# Packing Helices Against a Cgi121-like Subunit

## The surface to be covered

The target is the Cgi121-like subunit of the KEOPS complex from Thermococcus, or possibly one domain of it. The binder covers a surface built mostly from helices. Nonpolar side chains run through its middle, arginines lie to one side, and acidic residues are scattered near the edges. A good partner must therefore offer grease and charge, each in the right place. The binder is a minibinder of 79 residues that meets this surface mainly with its third and fourth helices. All structures and binding outcomes described here are computed by a structure prediction model; none has been measured.

Target sequence: MGGFEVIAVKVREAEKIVPKIGGDVQIVSAPCYEAVVHAAVLALRAFQRGTNRAKTLGGELLLRLSGRLQIKDAIKENGIKEGLNYLVIFDGGDPELKLKELGLRKANPVHCDPEKLKPLMEKSALVEAL

Starting binder sequence: NKEKELINYVIKKFLKVLPPKLQKEFKETVKEVGKKLTPYVVLMIFLLIVLKSNVPGFDKDEALDLYEEMQKEVVKKSQ

This is the structural model for those sequences.
């Protein structure tokens, strides 16, 4: 069984962090913690089945989170932005070491209101069906 | 009503794959939500319980397969 970590982080100078992320370590903007957890599970499971659309887990996460079919659109919608983001670690690395390497500080996650879960899960199900 | 039937169907499916300790936690958490319960909330409660668990012998992969199956069912039946 593969795993992942999701950590809320505060981002100030996103352009300085972009070159340091990708592959199995990604930073996403999202409406809430639960959106990221759901999308990360779907991305991991897509890779386990070989039904992934992106070449990396970080890319697949963005597709599943955004409901977009193209990475460039997914990045525009849910890519790293100034403010609250979520660091997602698929490679089994130490979260504290990753935070230090990226120059990031932990933040408090925002949790989804129940009514926000429906559109999030509907978007991700549409991507899987295609 | 159809939404309540869907909620009960999903809960029943999830209980069948959870070990007794997690069944208790799942039932208690669902009860705490009360009248705001929707099938999507049930899905998320299950997912978070599975992901944070460390019960020996629990097959998380089987549980996550069921999660994905139920997510597809909920989306289909909610349209």
């Amino acid at each position: 069984m593969g795993g992942f970590e999701v950590i809320a982080v505060k981002v100030r100078e996103a352009e300085k962090i972009v070159p340091k992320i990708g592959g199995d370590v990604q930073i996403v903007s999202a409406p809430c913690y639960e959106a990221v957890v759901h999308a990360a599970v779907l991305a991991l499971r897509a890779f386990q089945r070989g039904t992934n659309r992106a070449k990396t887990l970080g890319g697949e996460l963005l597709l599943r989170l955004s409901g977009r079919l193209q990475i460039k659109d997914a990045i525009k919608e849910n890519g790293i932005k100034e403010g609250l983001n979520y660091l997602v670690i698929f490679d089994g690395g130490d979260p504290e070491l990753k935070l230090k390497e990226l120059g990031l500080r932990k933040a408090n996650p925002v949790h989804c209101d129940p009514e926000k879960l429906k559109p999030l899960m509907e978007k991700s199900a549409l991507v899987e069906a295609l | 009503n159809k939404e309540k039937e869907l909620i009960n169907y999903v809960i029943k499916k999830f209980l069948k794959v959870l070990p007794p300790k997690l069944q208790k936690e799942f039932k208690e958490t669902v009860k705490e939500v009360g009248k705001k319960l929707t099938p999507y909330v049930v899905l998320m409660i299950f997912l978070l319980i599975v992901l944070k668990s460390n019960v020996p012998g629990f097959d998380k992969d089987e549980a996550l397969d069921l999660y994905e199956e139920m997510q597809k069912e909920v989306v289909k039946k909610s349209q």

In the starting model, helix 3 of the binder lays Leu47 against target Val37 and Val41, while Tyr40 and Met44 reach target Met121. On helix 4, Asp61, Asp65 and Glu68 form salt bridges with target Arg45, and Glu68 also pairs with Arg49. Each mutant below is compared with the parent sequence, meaning the best design so far.

## Helix 3 and the outer face of helix 2

The model estimates that L48A sharply diminishes binding, so the starting design remains the parent sequence. Leu48 sits on helix 3 of the binder, where it makes only light contact with target Tyr33, Glu34 and Val37. Alanine makes no lasting contact with the target at all. Elsewhere, binder Tyr40 loses its hydrogen bond to target Glu122, and Leu51 no longer touches Phe4. The probable reason is size: alanine is too small to replace the nonpolar surface that leucine supplies.

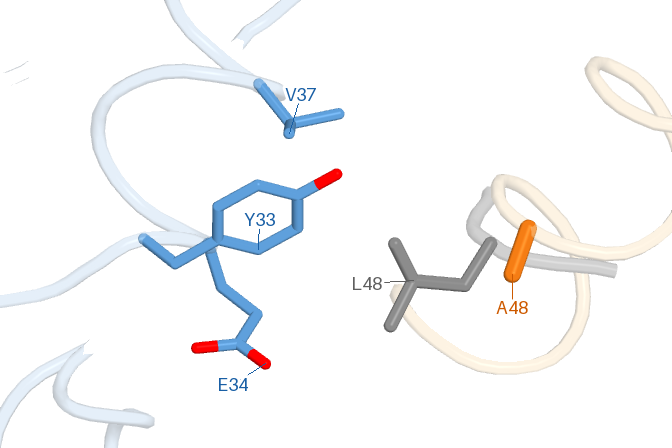
Close-up of L48A near target Tyr33, Glu34 and Val37, with the old side chain in gray, the new one in orange and the target's residues in blue. Dashes in these pictures mark polar contacts in a single prediction; the text follows the consensus of the predictions, so the two can differ.

With E28K, the binder is predicted to bind the target more readily, and the mutant becomes the parent sequence. Position 28 is on helix 2 of the binder and touches no target residue, either as glutamate or as lysine. The change reverses a charge away from the interface. The one contact gained is made by binder Gln71, which now rests on target Met121. That is thin evidence, and the contacts do not really explain the gain.

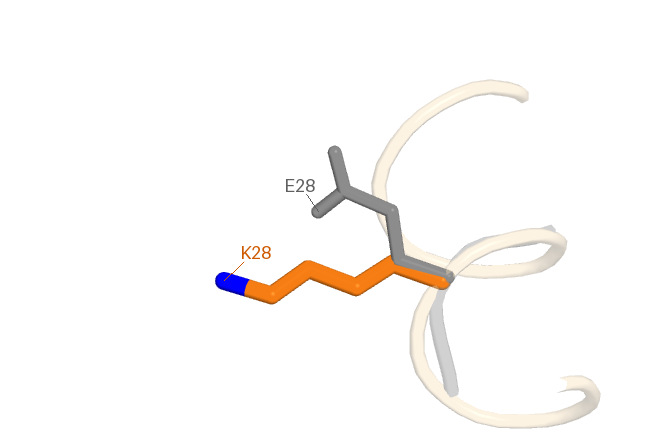
Close-up of E28K on helix 2 of the binder, with no target residue close enough to be drawn.

## The far end of helix 4 and the start of helix 3

The likely effect of V75M, by the model's estimate, is that binding gets stronger, and the change is kept. Val75 lies late in helix 4 and packs against target Glu122 and Ala125. Methionine keeps both contacts and adds Leu126. Nearby, Gln71 exchanges its contacts with Met121 for a hydrogen bond to target His38. A plausible reason for the gain is that the longer nonpolar side chain covers more of the target.

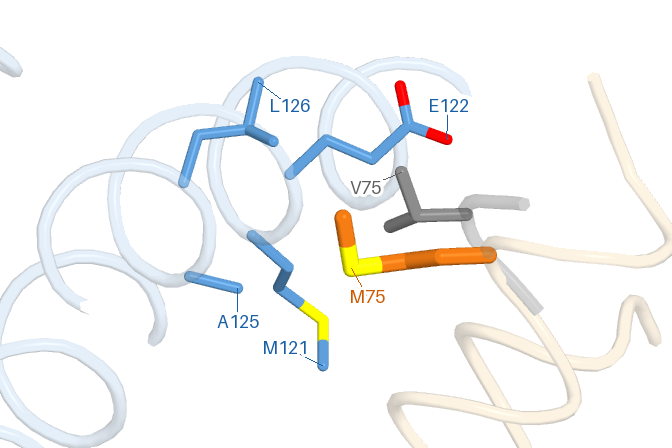
Close-up of V75M beside target Met121, Glu122, Ala125 and Leu126.

Under Y40H, predicted affinity for the target holds steady, and the parent sequence stays as it was. Tyr40, on helix 3, packs against target Lys118, Met121 and Glu122 and forms a hydrogen bond to Glu122. Histidine retains all of these contacts, hydrogen bond included, and also touches Leu117. Both side chains are aromatic and able to hydrogen bond, which probably accounts for the even result.

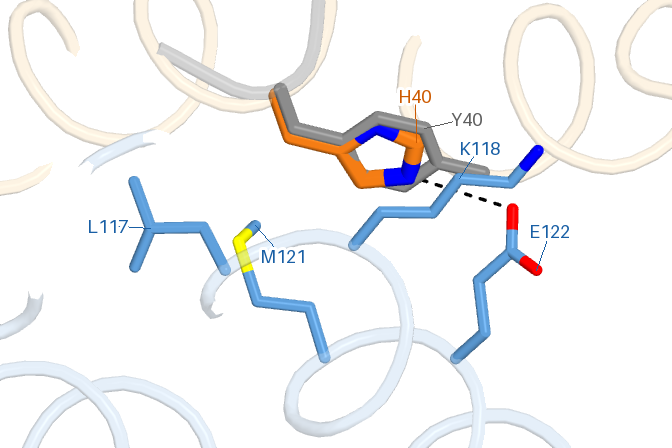
Close-up of Y40H among target Leu117, Lys118, Met121 and Glu122.

## The loop before helix 3 and the arginine patch

Predicted affinity for the target after K36V is much reduced, and the change is dropped. Lys36 sits in the loop ahead of helix 3, where it lies against target Pro114. For the valine mutant the model settles on no reliable placement, so no new contacts can be read. Valine is shorter than lysine and carries no charge, but the contacts cannot say which difference matters, or whether the trouble lies at the interface at all.

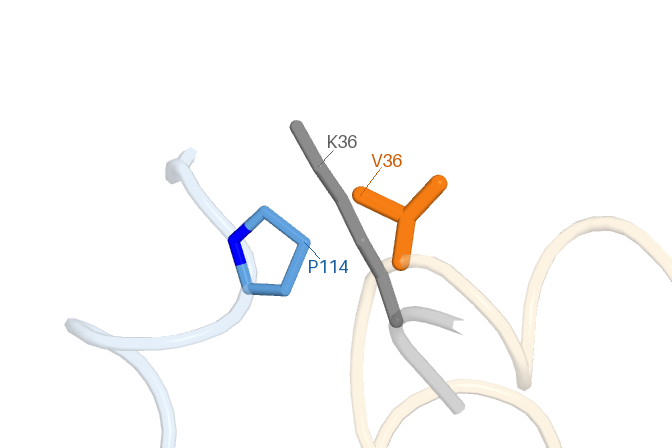
Close-up of K36V, laid onto the earlier design's pose, next to target Pro114.

As for E68K, the binder ends up binding far worse in the model's estimate, and glutamate stays. Glu68 is on helix 4, packed against target Leu42 and Arg45 and joined by salt bridges to Arg45 and Arg49. With lysine in its place, the model again finds no dependable pose. The likely cause is charge: a positive side chain would face two positive arginines where a negative one had paired with them.

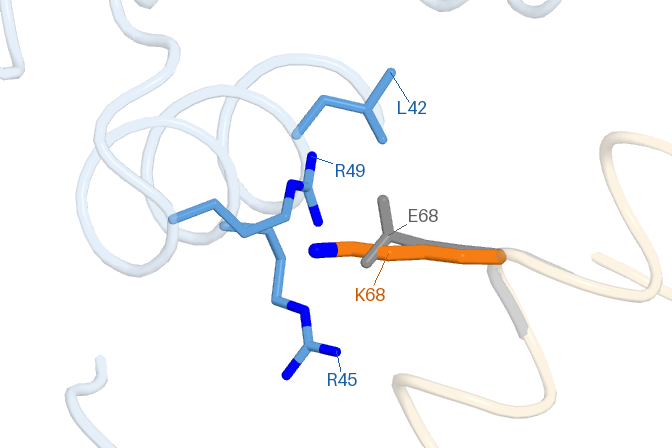
Close-up of E68K, laid onto the earlier design's pose, with target Leu42, Arg45 and Arg49.

## The middle of helix 4

The model estimates that Q71Y boosts binding, and the mutant becomes the new parent sequence. Gln71, on helix 4, hydrogen bonds to target His38 and packs against Ala125. Tyrosine packs against His38, Leu42 and Met121 instead, and its side chain hydrogen bonds to the backbone of Met121 and Ala125. There is a price, since binder Lys60, Asp61 and Leu64 all lose contact with target Met1. The gain probably reflects a large aromatic side chain that covers nonpolar surface and still hydrogen bonds.

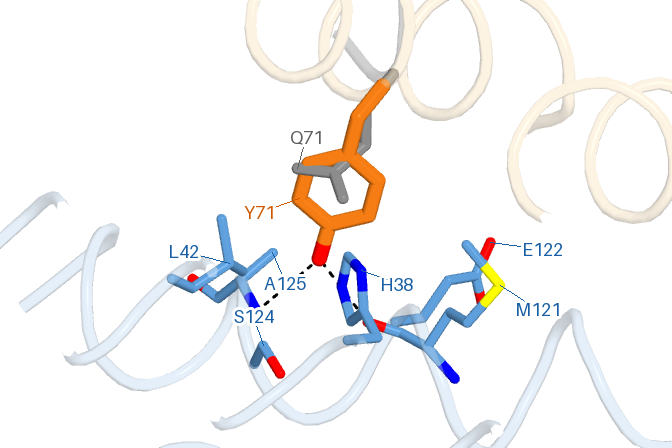
Close-up of Q71Y with target His38, Leu42, Met121, Glu122, Ser124 and Ala125.

With E68I, the binder is predicted to bind the target about as readily as before, so the parent sequence is unchanged. This mutant returns to the position beside the arginines. Glu68 pairs with target Arg45 and Arg49 but also sits close to Glu128, which carries the same charge. Isoleucine gives up the salt bridges and packs against Val41, Leu42 and Arg45. Nonpolar packing may roughly repay the lost charge pairing, although Tyr40 also loses its contacts with target Glu122.

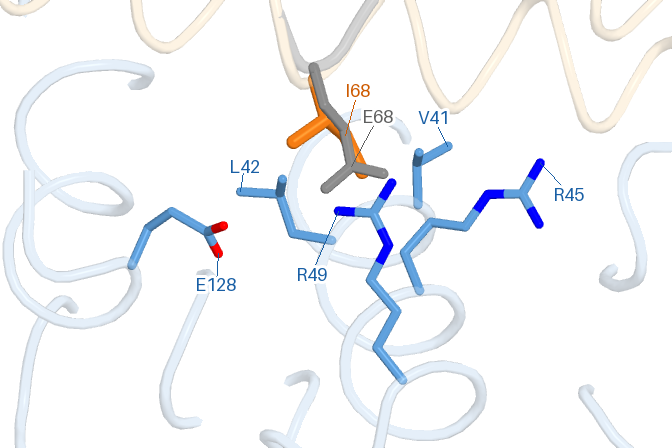
Close-up of E68I near target Val41, Leu42, Arg45, Arg49 and Glu128.

## The nonpolar core of helix 3

The likely effect of L47F, as modelled, is that binding gets much weaker, and leucine is retained. Leu47 faces target Val37 and Val41 from helix 3. Phenylalanine keeps both and adds His38, so its own contacts do not foretell the loss. Around it, however, Tyr40 and Met44 lose their contacts with target Glu122 and Glu34. The bulkier ring may disturb its neighbors, but that is only an inference.

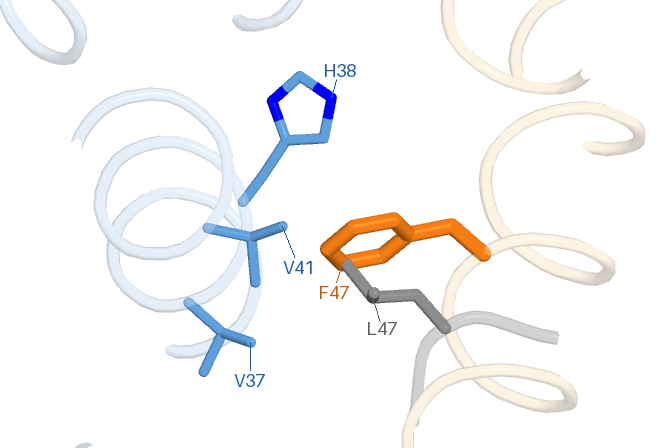
Close-up of L47F against target Val37, His38 and Val41.

Under Y40F, predicted affinity for the target goes down, and tyrosine stays. The change removes only the hydroxyl group of Tyr40. Phenylalanine still packs against target Leu117, Lys118 and Met121, but both the packing and the hydrogen bond to Glu122 are gone. Since histidine kept that hydrogen bond and held even, losing it is a reasonable explanation here.

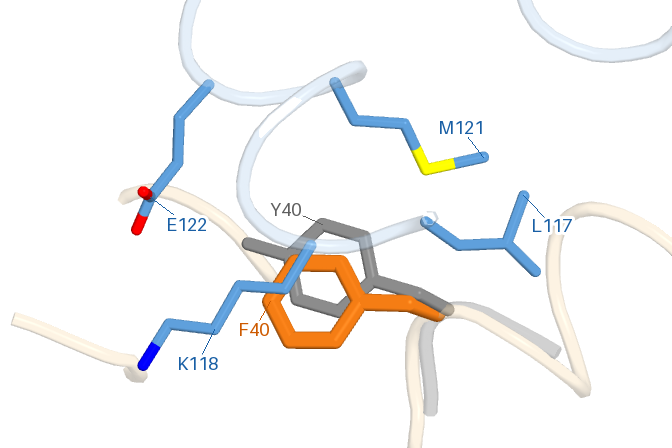
Close-up of Y40F beside target Leu117, Lys118, Met121 and Glu122.

## Across helices 2, 3 and 4

Predicted affinity for the target after L64I is essentially unchanged, and the parent sequence stands. Leu64, on helix 4, packs against target Arg45, and isoleucine does the same. The two side chains are equally nonpolar and contain the same number of atoms, which fits the result.

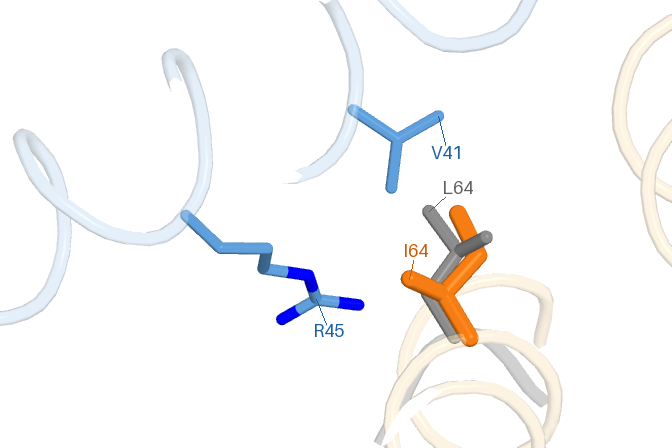
Close-up of L64I next to target Val41 and Arg45.

As for V33M/M44I/M75I, the binder ends up binding better by prediction, and all three changes are carried forward. On helix 2, Val33 touches nothing on the target, whereas methionine reaches Pro114. On helix 3, Met44 packs against target Glu34 and Met121, and isoleucine adds Leu117. On helix 4, isoleucine at position 75 keeps methionine's contacts with Glu122 and Ala125. Tyr71 also gains a hydrogen bond to target His38. Extra nonpolar contact may help, but the changes came together and none can be credited alone.

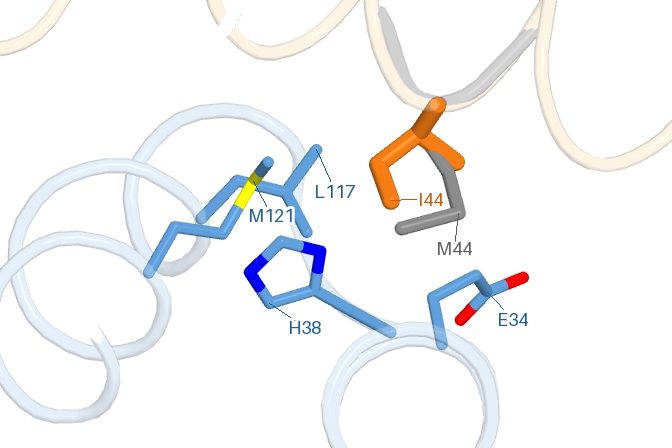
Close-up of M44I, one of the three changes, near target Glu34, His38, Leu117 and Met121.

## Helix 3 revisited

The model estimates that L47K sharply diminishes binding, and the change is not kept. Leu47 still packs against target Val37 and Val41 in the parent sequence. For the lysine mutant no trustworthy pose emerges, so its contacts remain unknown. The probable reason is polarity, as a charged side chain is poorly suited to a place between two valines.

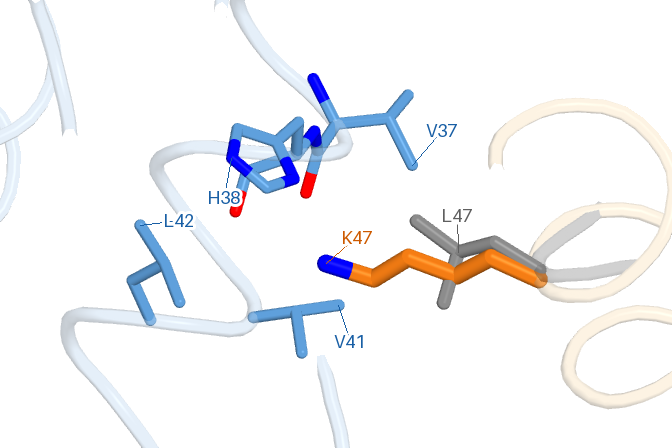
Close-up of L47K, laid onto the earlier design's pose, with target Val37, His38, Val41 and Leu42.

With L48I, the binder is predicted to bind the target as before, and leucine remains. Leu48 only grazes target Tyr33, Glu34 and Val37, while isoleucine packs more definitely against Val37. Binder Leu64 loses its contact with target Met1. Isoleucine matches leucine in size and polarity, as alanine did not, which probably explains why this change is tolerated.

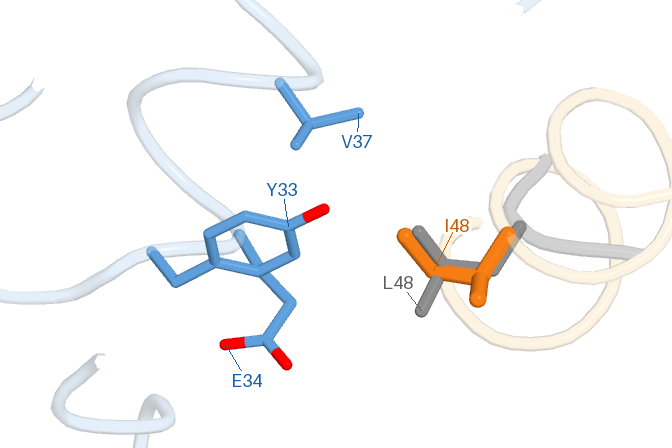
Close-up of L48I beside target Tyr33, Glu34 and Val37.

## Combined changes on helices 3 and 4

The likely effect of L43I/E68D/K72Y is weaker binding, again by prediction, and the parent sequence is kept. On helix 3, isoleucine at position 43 packs against target Met121 just as leucine did. On helix 4, aspartate at position 68 preserves the salt bridges to Arg45 and Arg49. Tyrosine at position 72 packs against target Glu128 and Leu130, where lysine barely reached Glu128. Meanwhile, Asp61 loses its salt bridge with Arg45, and Tyr71 its hydrogen bond to His38. Those losses may matter, but no single change can be blamed.

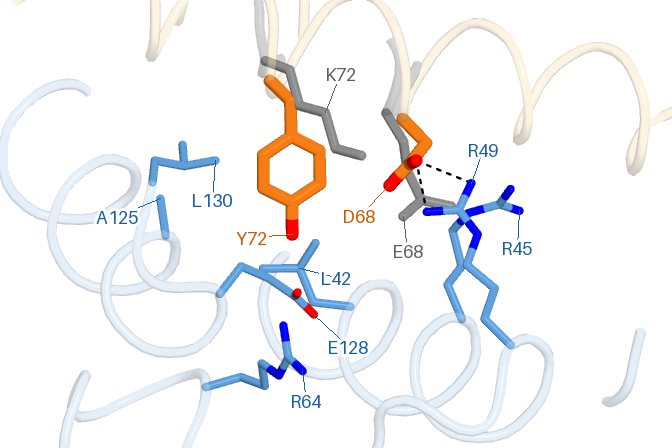
Close-up of E68D and K72Y with target Arg45, Arg49, Glu128 and Leu130 among the residues drawn.

Under Y40H/I44G/E68Q, predicted affinity for the target falls steeply, and the changes are dropped. On helix 3, histidine at position 40 loses Leu117 and Glu122, including the hydrogen bond, and glycine at position 44 barely meets the target. On helix 4, glutamine at position 68 has no salt bridges, though it packs against Val41 and Arg45. The whole binder shifts, and Met33, Lys36 and Val41 all leave target Pro114. Glycine's lack of a side chain may contribute, but the three effects cannot be separated.

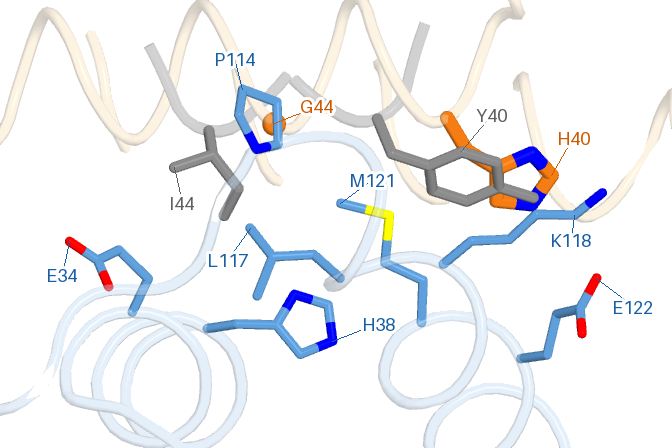
Close-up of Y40H and I44G near target Glu34, Pro114, Leu117, Met121 and Glu122.

## The assembled interface

The best design overall is the parent sequence that came from V33M/M44I/M75I. It differs from the start by E28K, V33M, M44I, Q71Y and V75I, and its predicted binding is far better than that of the starting design.

Final binder sequence: NKEKELINYVIKKFLKVLPPKLQKEFKKTVKEMGKKLTPYVVLIIFLLIVLKSNVPGFDKDEALDLYEEMYKEVIKKSQ

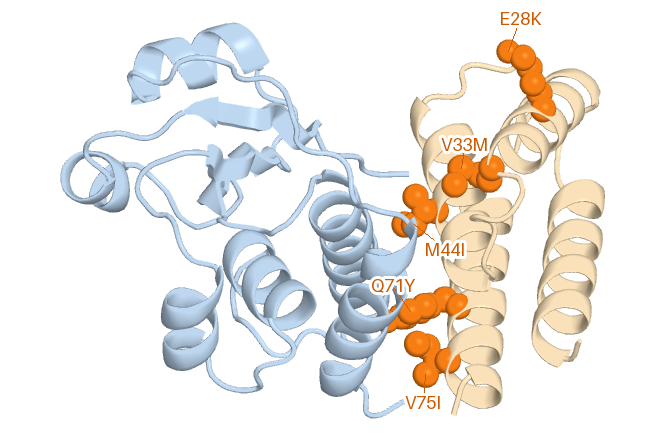
The whole final complex, with the target in pale blue, the binder in pale orange and the side chains that differ from the start shown as orange spheres.

## What this target wants from a binder

The predictions favor a nonpolar stripe along helix 3. Position 47, facing target Val37 and Val41, does best with leucine; both a larger ring and a charge cost a great deal there. Position 48 accepts leucine or isoleucine but not alanine. Position 44 appears to suit a nonpolar side chain such as methionine or isoleucine, though it was changed only alongside others. Position 40 needs an aromatic side chain that can also hydrogen bond to target Glu122, so tyrosine and histidine serve where phenylalanine falls short.

On helix 4, tyrosine at position 71 is favored over glutamine, combining broad packing with hydrogen bonds around target His38, Met121 and Ala125. Position 75 suits a nonpolar side chain; methionine improves on valine, while isoleucine was tried only in company. Position 64 takes leucine or isoleucine equally well. Beside target Arg45 and Arg49, position 68 tolerates glutamate or isoleucine, and lysine is to be avoided. Asp61 and Asp65 also pair with these arginines, but neither was varied.

Two lessons rest on outcome alone. Lysine is favored at position 28, away from the target, and Lys36 is best left in place of valine, yet the contacts explain neither preference well.